Designing a nanobody against a Bacillales acyl carrier protein

The target, an acyl carrier protein from Bacillales: MNETIINEIKNTLMELKVLNLRIDEINPEQEIIYYGIQSVHFIQLIVKLETKYNIEFDDEVLHINKLSTVNKIAMYIEKKLDGENSIQIS

The starting nanobody: QVQLQESGGGLVQAGGSLRLSCAASGRTISDYNMGWFRQAPGKEREFVAAVSSSGRRTYNADSVKGRFTISRDNAKNTVSLQMNSLKPEDTAVYYCAAFRADKETGALEEYWGQGTQVTVSS

Computed backbone of the complex, before any changes:
Amino acid sequence: MNETIINEIKNTLMELKVLNLRIDEINPEQEIIYYGIQSVHFIQLIVKLETKYNIEFDDEVLHINKLSTVNKIAMYIEKKLDGENSIQIS
Amino acid sequence: QVQLQESGGGLVQAGGSLRLSCAASGRTISDYNMGWFRQAPGKEREFVAAVSSSGRRTYNADSVKGRFTISRDNAKNTVSLQMNSLKPEDTAVYYCAAFRADKETGALEEYWGQGTQVTVSS
């Protein structure tokens, strides 16, 4: 598991200003909906992460119930960066 | 500043159709991801559909897949939501939104419309 990506996702969640939690209270294995993340916040998170990593999430996985934890989002980003580096064309 | 104005809401029978439109002004929407969200009384605002700034990707909430279609027209600076096979649970205020993240800072730029009421009677 890439801890740098996990920490970046946690930071991005904090940037949304919708959580009243400290970053160390975010458990990467916990469903993010338990922290009060609604589908609006999920889309906001994804938009920020796509920009930060210059990637595009596939529409088939872009649901809060499929990328439901920080770990799952991190694994997806890691796979996109490893497998999609050659497709990163402006 | 981007200003967004929804239109096309109203009262419709279950099984019917509506087409929502969102007109943008102040700035072109070509660089923004566009979306529709909805909020029923006593509930949190929820995602309905989105289309990427490139137009290559569209997203739909599971509850509306196969029934709702989002589209954008950058030349007219509008985004639309075609809603078919409407159900009473689709009753909500529908909001148009524009999102963009700054590539250097990550700061989220977001703009919201005032909303349009959709009421689906059984």

The site comprised target Glu15, Leu16, Ser39, Val40, Ile43, Gln44, Val47, Lys48, Glu50, Thr51 and Asp59 in helices, plus Gln38, Glu56, Phe57, Asp58, Leu62 and His63 in loops. Numbering runs sequentially along each chain, not by an antibody scheme. All structures and binding effects here were computed and would need confirming by experiment.

Each round mutated the parent, meaning the best nanobody so far. The first parent was the starting design, which could not be placed reliably on the target.

1. What Arg57Tyr in CDR2 and Leu108Glu in CDR3 did to predicted binding was reduce it. The pair traded a positive charge for a ring and a hydrophobic side chain for an acid. Neither parent nor variant had a dependable pose, so contacts could not explain the drop.

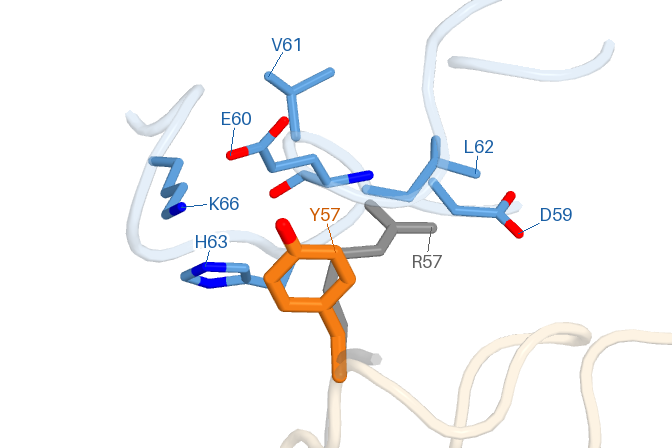
Arg57Tyr near target Asp59, Leu62 and His63, with the old binder laid onto the new pose; old side chains are gray, new ones orange and target residues blue. Throughout, dashed lines are the polar contacts of just the one model drawn; only those that persist from model to model count as bonds in the text.

2. Honestly, Arg57Tyr with Thr58Ile in CDR2 and Ala107Tyr in CDR3 looked like a step backward in the model. The binding mode stayed uncertain. Both losses so far included Tyr57, but it was never tried alone and could not be singled out.

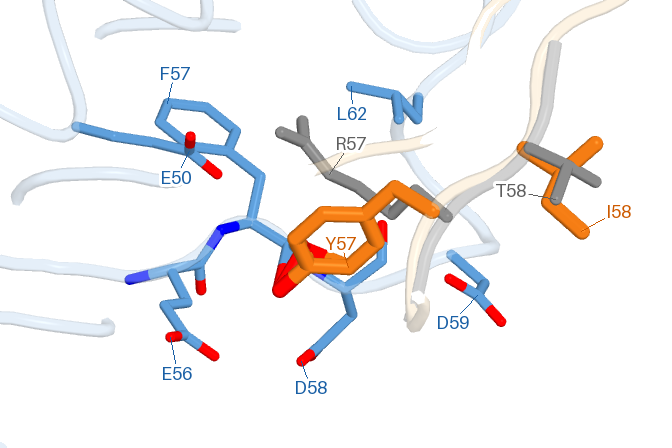
Arg57Tyr and Thr58Ile near target Glu56, Asp58 and Asp59, with the old binder laid onto the new pose.

3. The prediction for Arg56Asn in CDR2 with Asp102Asn and Gly106Gln in CDR3 came out level with the parent. This variant could be placed: Gln106 made a backbone hydrogen bond to target Lys48 and rested against Lys52, while neither new asparagine held a lasting contact. With no overall gain, the mutations were not kept.

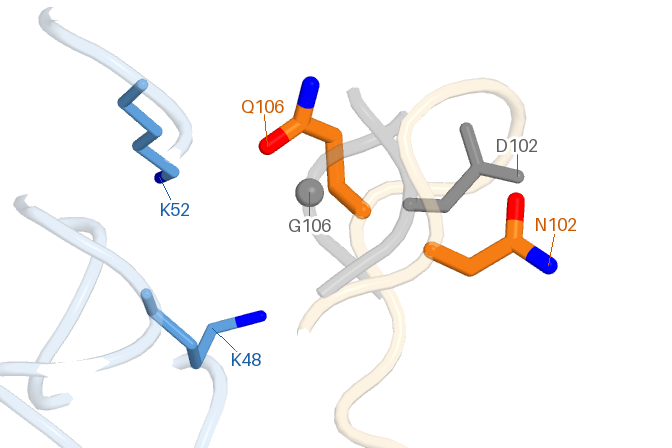
Gly106Gln and Asp102Asn, shown with target Lys48 and Lys52.

4. Asp102Phe on its own did essentially nothing to predicted binding. Replacing a small acid with a large ring left the pose unresolved, suggesting that this CDR3 position offered no easy hydrophobic foothold.

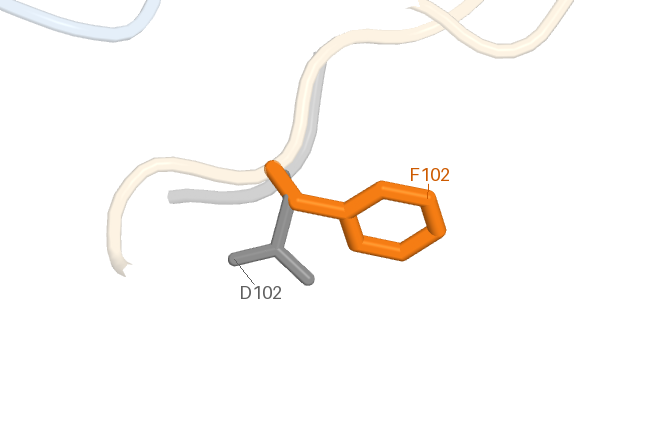
Asp102Phe, with no target residue near enough to draw.

5. Tyr59Val in CDR2 with Gly106Leu and Leu108Tyr in CDR3 looked like a computed setback. One ring was lost, another added, and a flexible glycine replaced. With the placement still unreliable, I could not separate their effects.

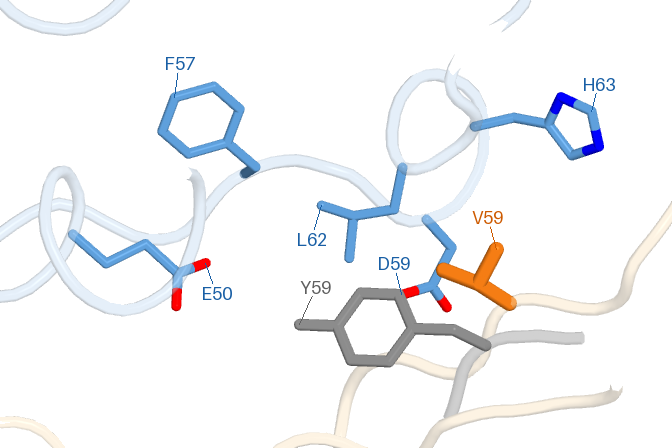
Tyr59Val near target Phe57, Asp59 and Leu62.

6. Asp102Gly with Gly106Pro landed below the parent in the prediction. Glycine loosens a backbone and proline restricts it, so CDR3 may have changed shape, but there was no trustworthy pose to check that against.

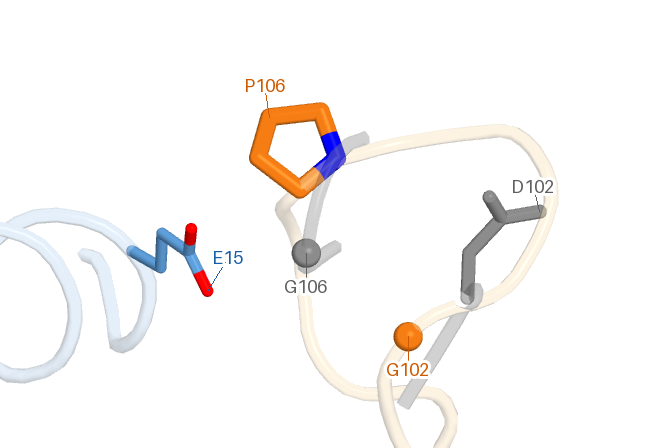
Gly106Pro and Asp102Gly with target Glu15, the old binder laid onto the new pose.

7. The effect of Arg57Val, Tyr59Met and Ala107Tyr on modelled binding was to weaken it. These mostly hydrophobic substitutions again gave no clear binding mode to interpret, and the starting design remained the parent.

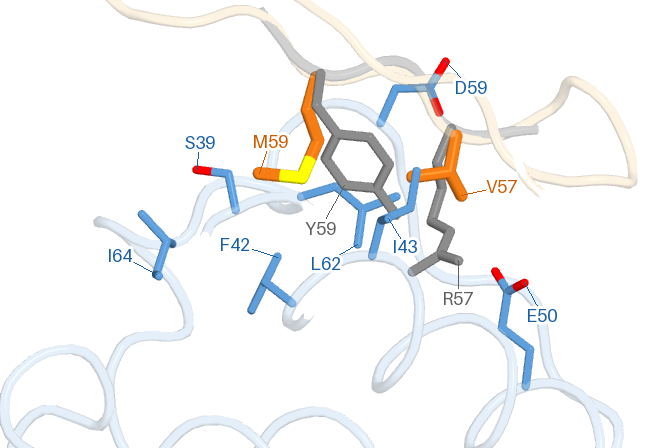
Tyr59Met and Arg57Val near target Glu50, Asp59 and Leu62, with the old binder laid onto the new pose.

8. Asn33Phe in CDR1 looked like a large improvement in predicted binding. The nanobody now had a well-defined pose, with Phe33 against target Ile43 and Val47. Those hydrophobic side chains sit one helical turn apart, and a phenyl ring could presumably cover them far better than a small polar amide. This variant became the parent.

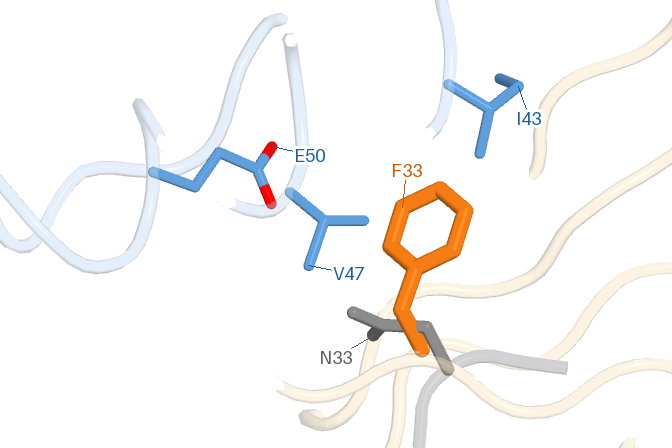
Asn33Phe beside target Ile43, Val47 and Glu50.

9. Modelling put Arg56Phe with Tyr59Arg below the new parent. Position 56 had no persistent contact either way. Like Tyr59, Arg59 hydrogen-bonded to the backbone of target Phe57 and lay against Asp59 and Leu62, and it added a salt bridge to Glu50. The contacts did not explain the loss, a reminder that an extra salt bridge guarantees nothing.

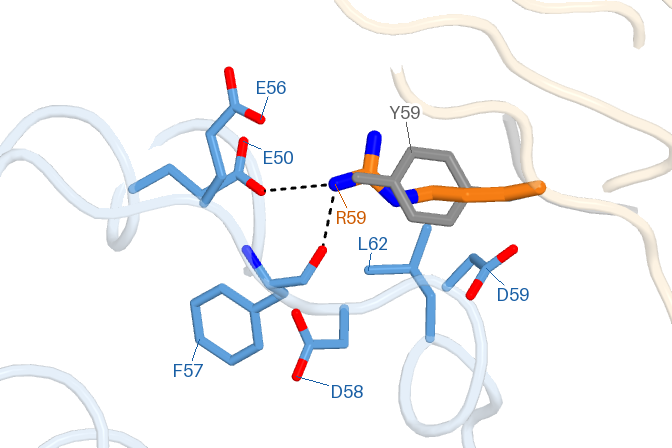
Tyr59Arg among target Glu50, Phe57, Asp59 and Leu62.

10. What Ala107Asp did to predicted binding was next to nothing. Alanine and aspartate both only grazed target Lys48, so the opposite charges formed no salt bridge. Framework Asp62 picked up a contact with target His63, but the parent stood.

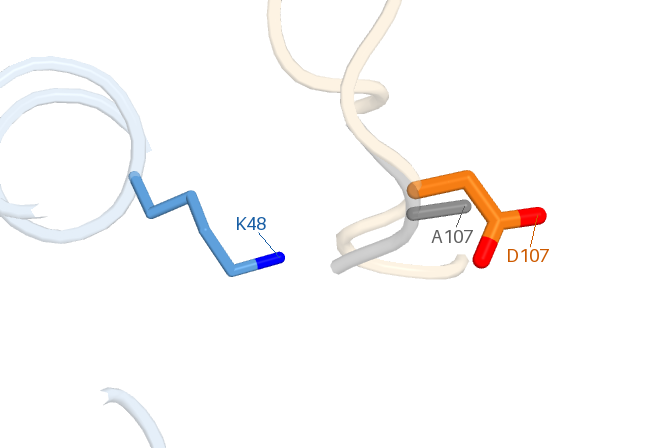
Ala107Asp beside target Lys48.

11. Phe99Gly with Ala101Leu, both in CDR3, looked like a big step backward in the model. In the parent, Phe99 had covered target Ile43, Gln44 and Val47, while Ala101 fitted against Val47, Lys48 and Thr51. The variant lost its defined pose. Removing the ring probably hollowed out the interface, and leucine may have crowded the helix, though the two effects were not separable.

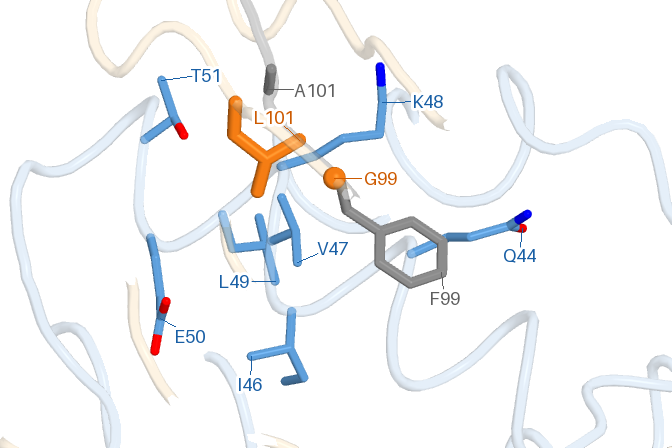
Ala101Leu and Phe99Gly by target Gln44, Val47, Lys48 and Thr51, with the variant laid onto the earlier design's pose.

12. The calculation placed Phe33Tyr below the parent. Tyr33 kept target Val47 and hydrogen-bonded to Glu50, but no longer touched Ile43. Elsewhere, nanobody Arg57 gained contact with target Glu56, and framework Glu44 lost target Gln38. My inference is that satisfying the hydroxyl shifted the ring, giving up packing worth more than the new bond.

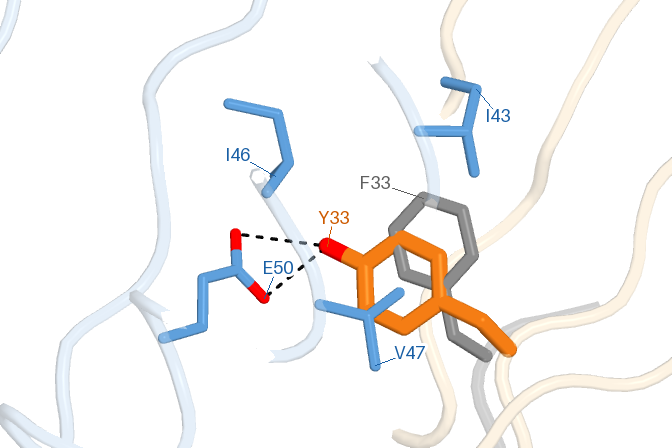
Phe33Tyr beside target Ile43, Val47 and Glu50.

13. Asp102Ser left expected binding about where it was. Both side chains merely brushed target Thr51, and a new hydrogen bond from framework Asp62 to target His63 brought no net benefit. As in round 4, position 102 seemed peripheral, and the mutation was dropped.

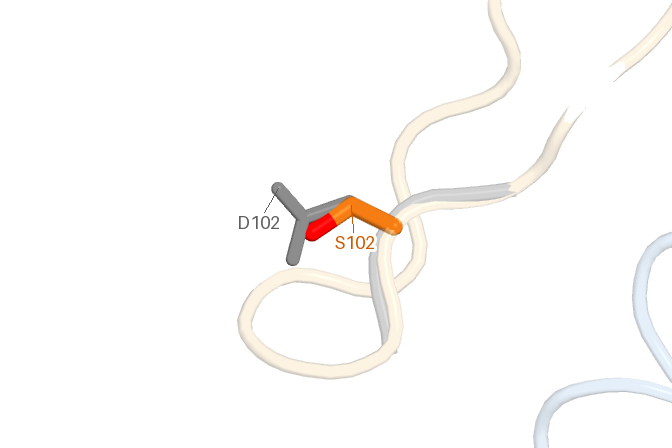
Asp102Ser, with no target residue within drawing range.

14. Honestly, Arg57Leu with Phe99Gly looked far worse than the parent in the prediction. Arg57 had formed a salt bridge with target Asp58, and Phe99 had packed along the helix; without them, the pose became uncertain. Phe99Gly was common to this collapse and that of round 11, making it the likelier cause, although it was never tested alone.

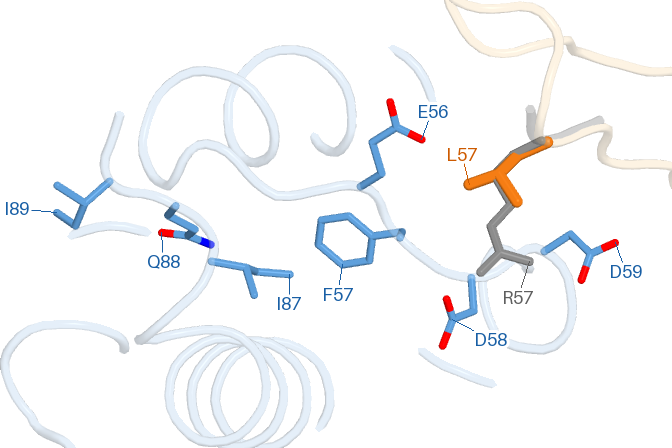
Arg57Leu near target Glu56, Asp58 and Asp59.

15. Ser53Ala in CDR2 with Glu110Ser in CDR3 came out above the parent for predicted binding. Position 53 had no stable contact before or after, and Ser110 hydrogen-bonded to target Gln44 just as Glu110 had. Nanobody Arg56 also gained a salt bridge to target Glu56. The loops may have settled differently, but neither mutation could claim the credit. Both were carried forward.

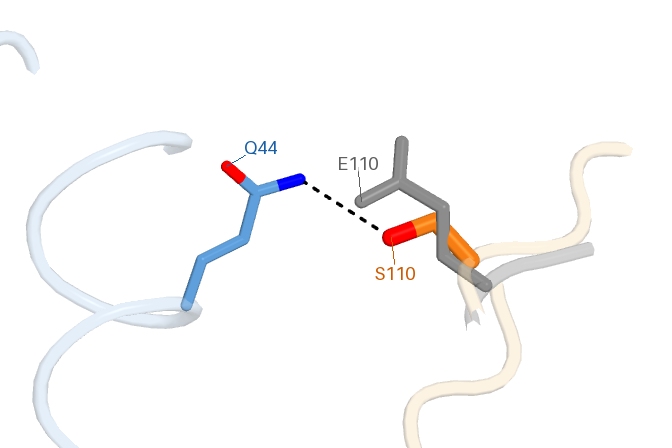
Glu110Ser beside target Gln44.

16. What Tyr59His with Gly106Ala did to computed binding was lower it. His59 still touched target Asp59 and Leu62 but lost the hydrogen bond to the Phe57 backbone, perhaps for lack of reach. Ala106 kept glycine's backbone bond to target Lys48 and added contact with Lys52. Nanobody Ser54 and Arg56 also let go of target Glu56, and Lys103 of target Thr51, suggesting that the pair disturbed both loops.

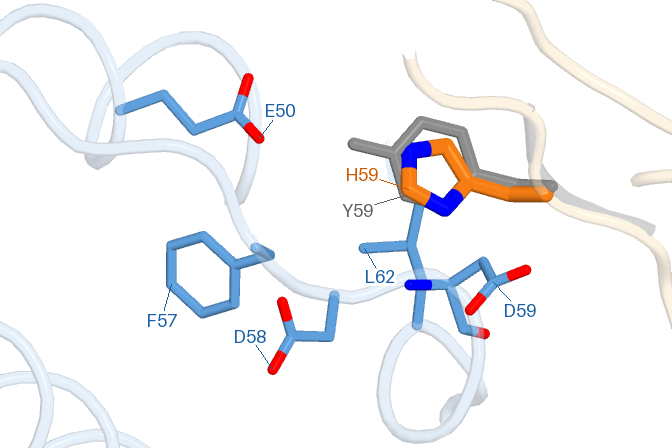
Tyr59His among target Phe57, Asp59 and Leu62.

17. Arg56Asp, Arg57Ile and Ala107Asp together looked like a predicted improvement. Asp56 replaced a salt bridge to target Glu56 with a like-charge approach. Arg57 had bridged to target Glu56 and Asp58 while sitting near the positive Lys80; Ile57 simply packed against target Asp59. Asp107 still only skimmed target Lys48. Meanwhile, nanobody Ser54 gained a backbone hydrogen bond to target Glu56, and Leu108 reached target Val47. Closer packing and relief from Lys80 may have outweighed the lost bridges, but the contacts explained this only partly. Since Ala107Asp was neutral on an earlier parent, I suspect the CDR2 pair mattered more. All three were kept.

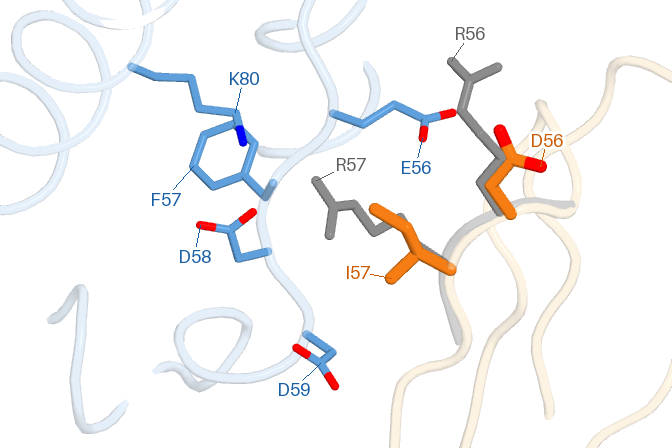
Arg57Ile and Arg56Asp near target Glu56, Asp58, Asp59 and Lys80.

The round 17 design was the best overall, with a confidently modelled interface and far better predicted binding than the start. It carried Asn33Phe, Ser53Ala, Arg56Asp, Arg57Ile, Ala107Asp and Glu110Ser.

The final nanobody: QVQLQESGGGLVQAGGSLRLSCAASGRTISDYFMGWFRQAPGKEREFVAAVSASGDITYNADSVKGRFTISRDNAKNTVSLQMNSLKPEDTAVYYCAAFRADKETGDLESYWGQGTQVTVSS

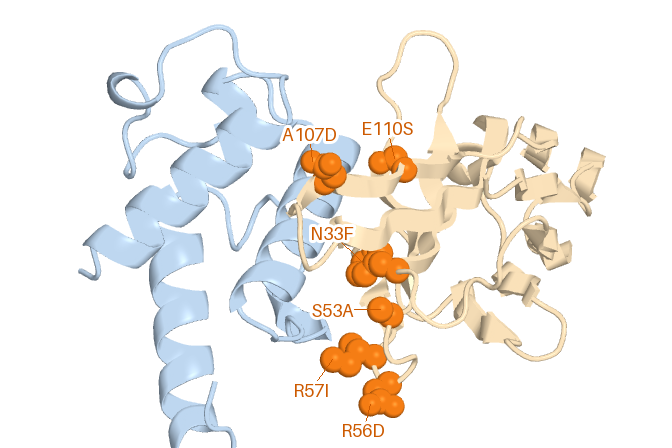
The final complex, with the target pale blue, the nanobody pale orange and side chains that differ from the start as orange spheres.

Above all, the predictions favored hydrophobic cover for the target helix bearing Val40, Ile43 and Val47. Nanobody Phe33 and Phe99 shared Ile43 and Val47, with Leu108 against Gln44, Val47 and Lys48. The framework helped too: Phe37, Arg45 and Trp112 met target Val40, while Phe47 packed on target Ile43 and made a backbone hydrogen bond to Ser39. Farther along, small Ala101 sat against target Lys48 and Thr51, and Gly106 bonded to Lys48 through its backbone.

At the neighboring target loop, the models favored nanobody Tyr59, which combined packing with a hydrogen bond to the target Phe57 backbone. Every variant replacing it fared worse, though all carried other mutations. Nanobody Ser54 supplied hydrogen bonds to target Glu56, and Ile57 added packing on target Asp59.

The predictions argued against polar groups at nanobody position 33, even a tyrosine hydroxyl, and against stripping the ring from 99. Asp102Phe, Asp102Ser and Ala107Asp offered little alone. Nor did they reward chasing the target's acidic residues with arginines: the best design gave up those CDR2 salt bridges and kept its aromatic core.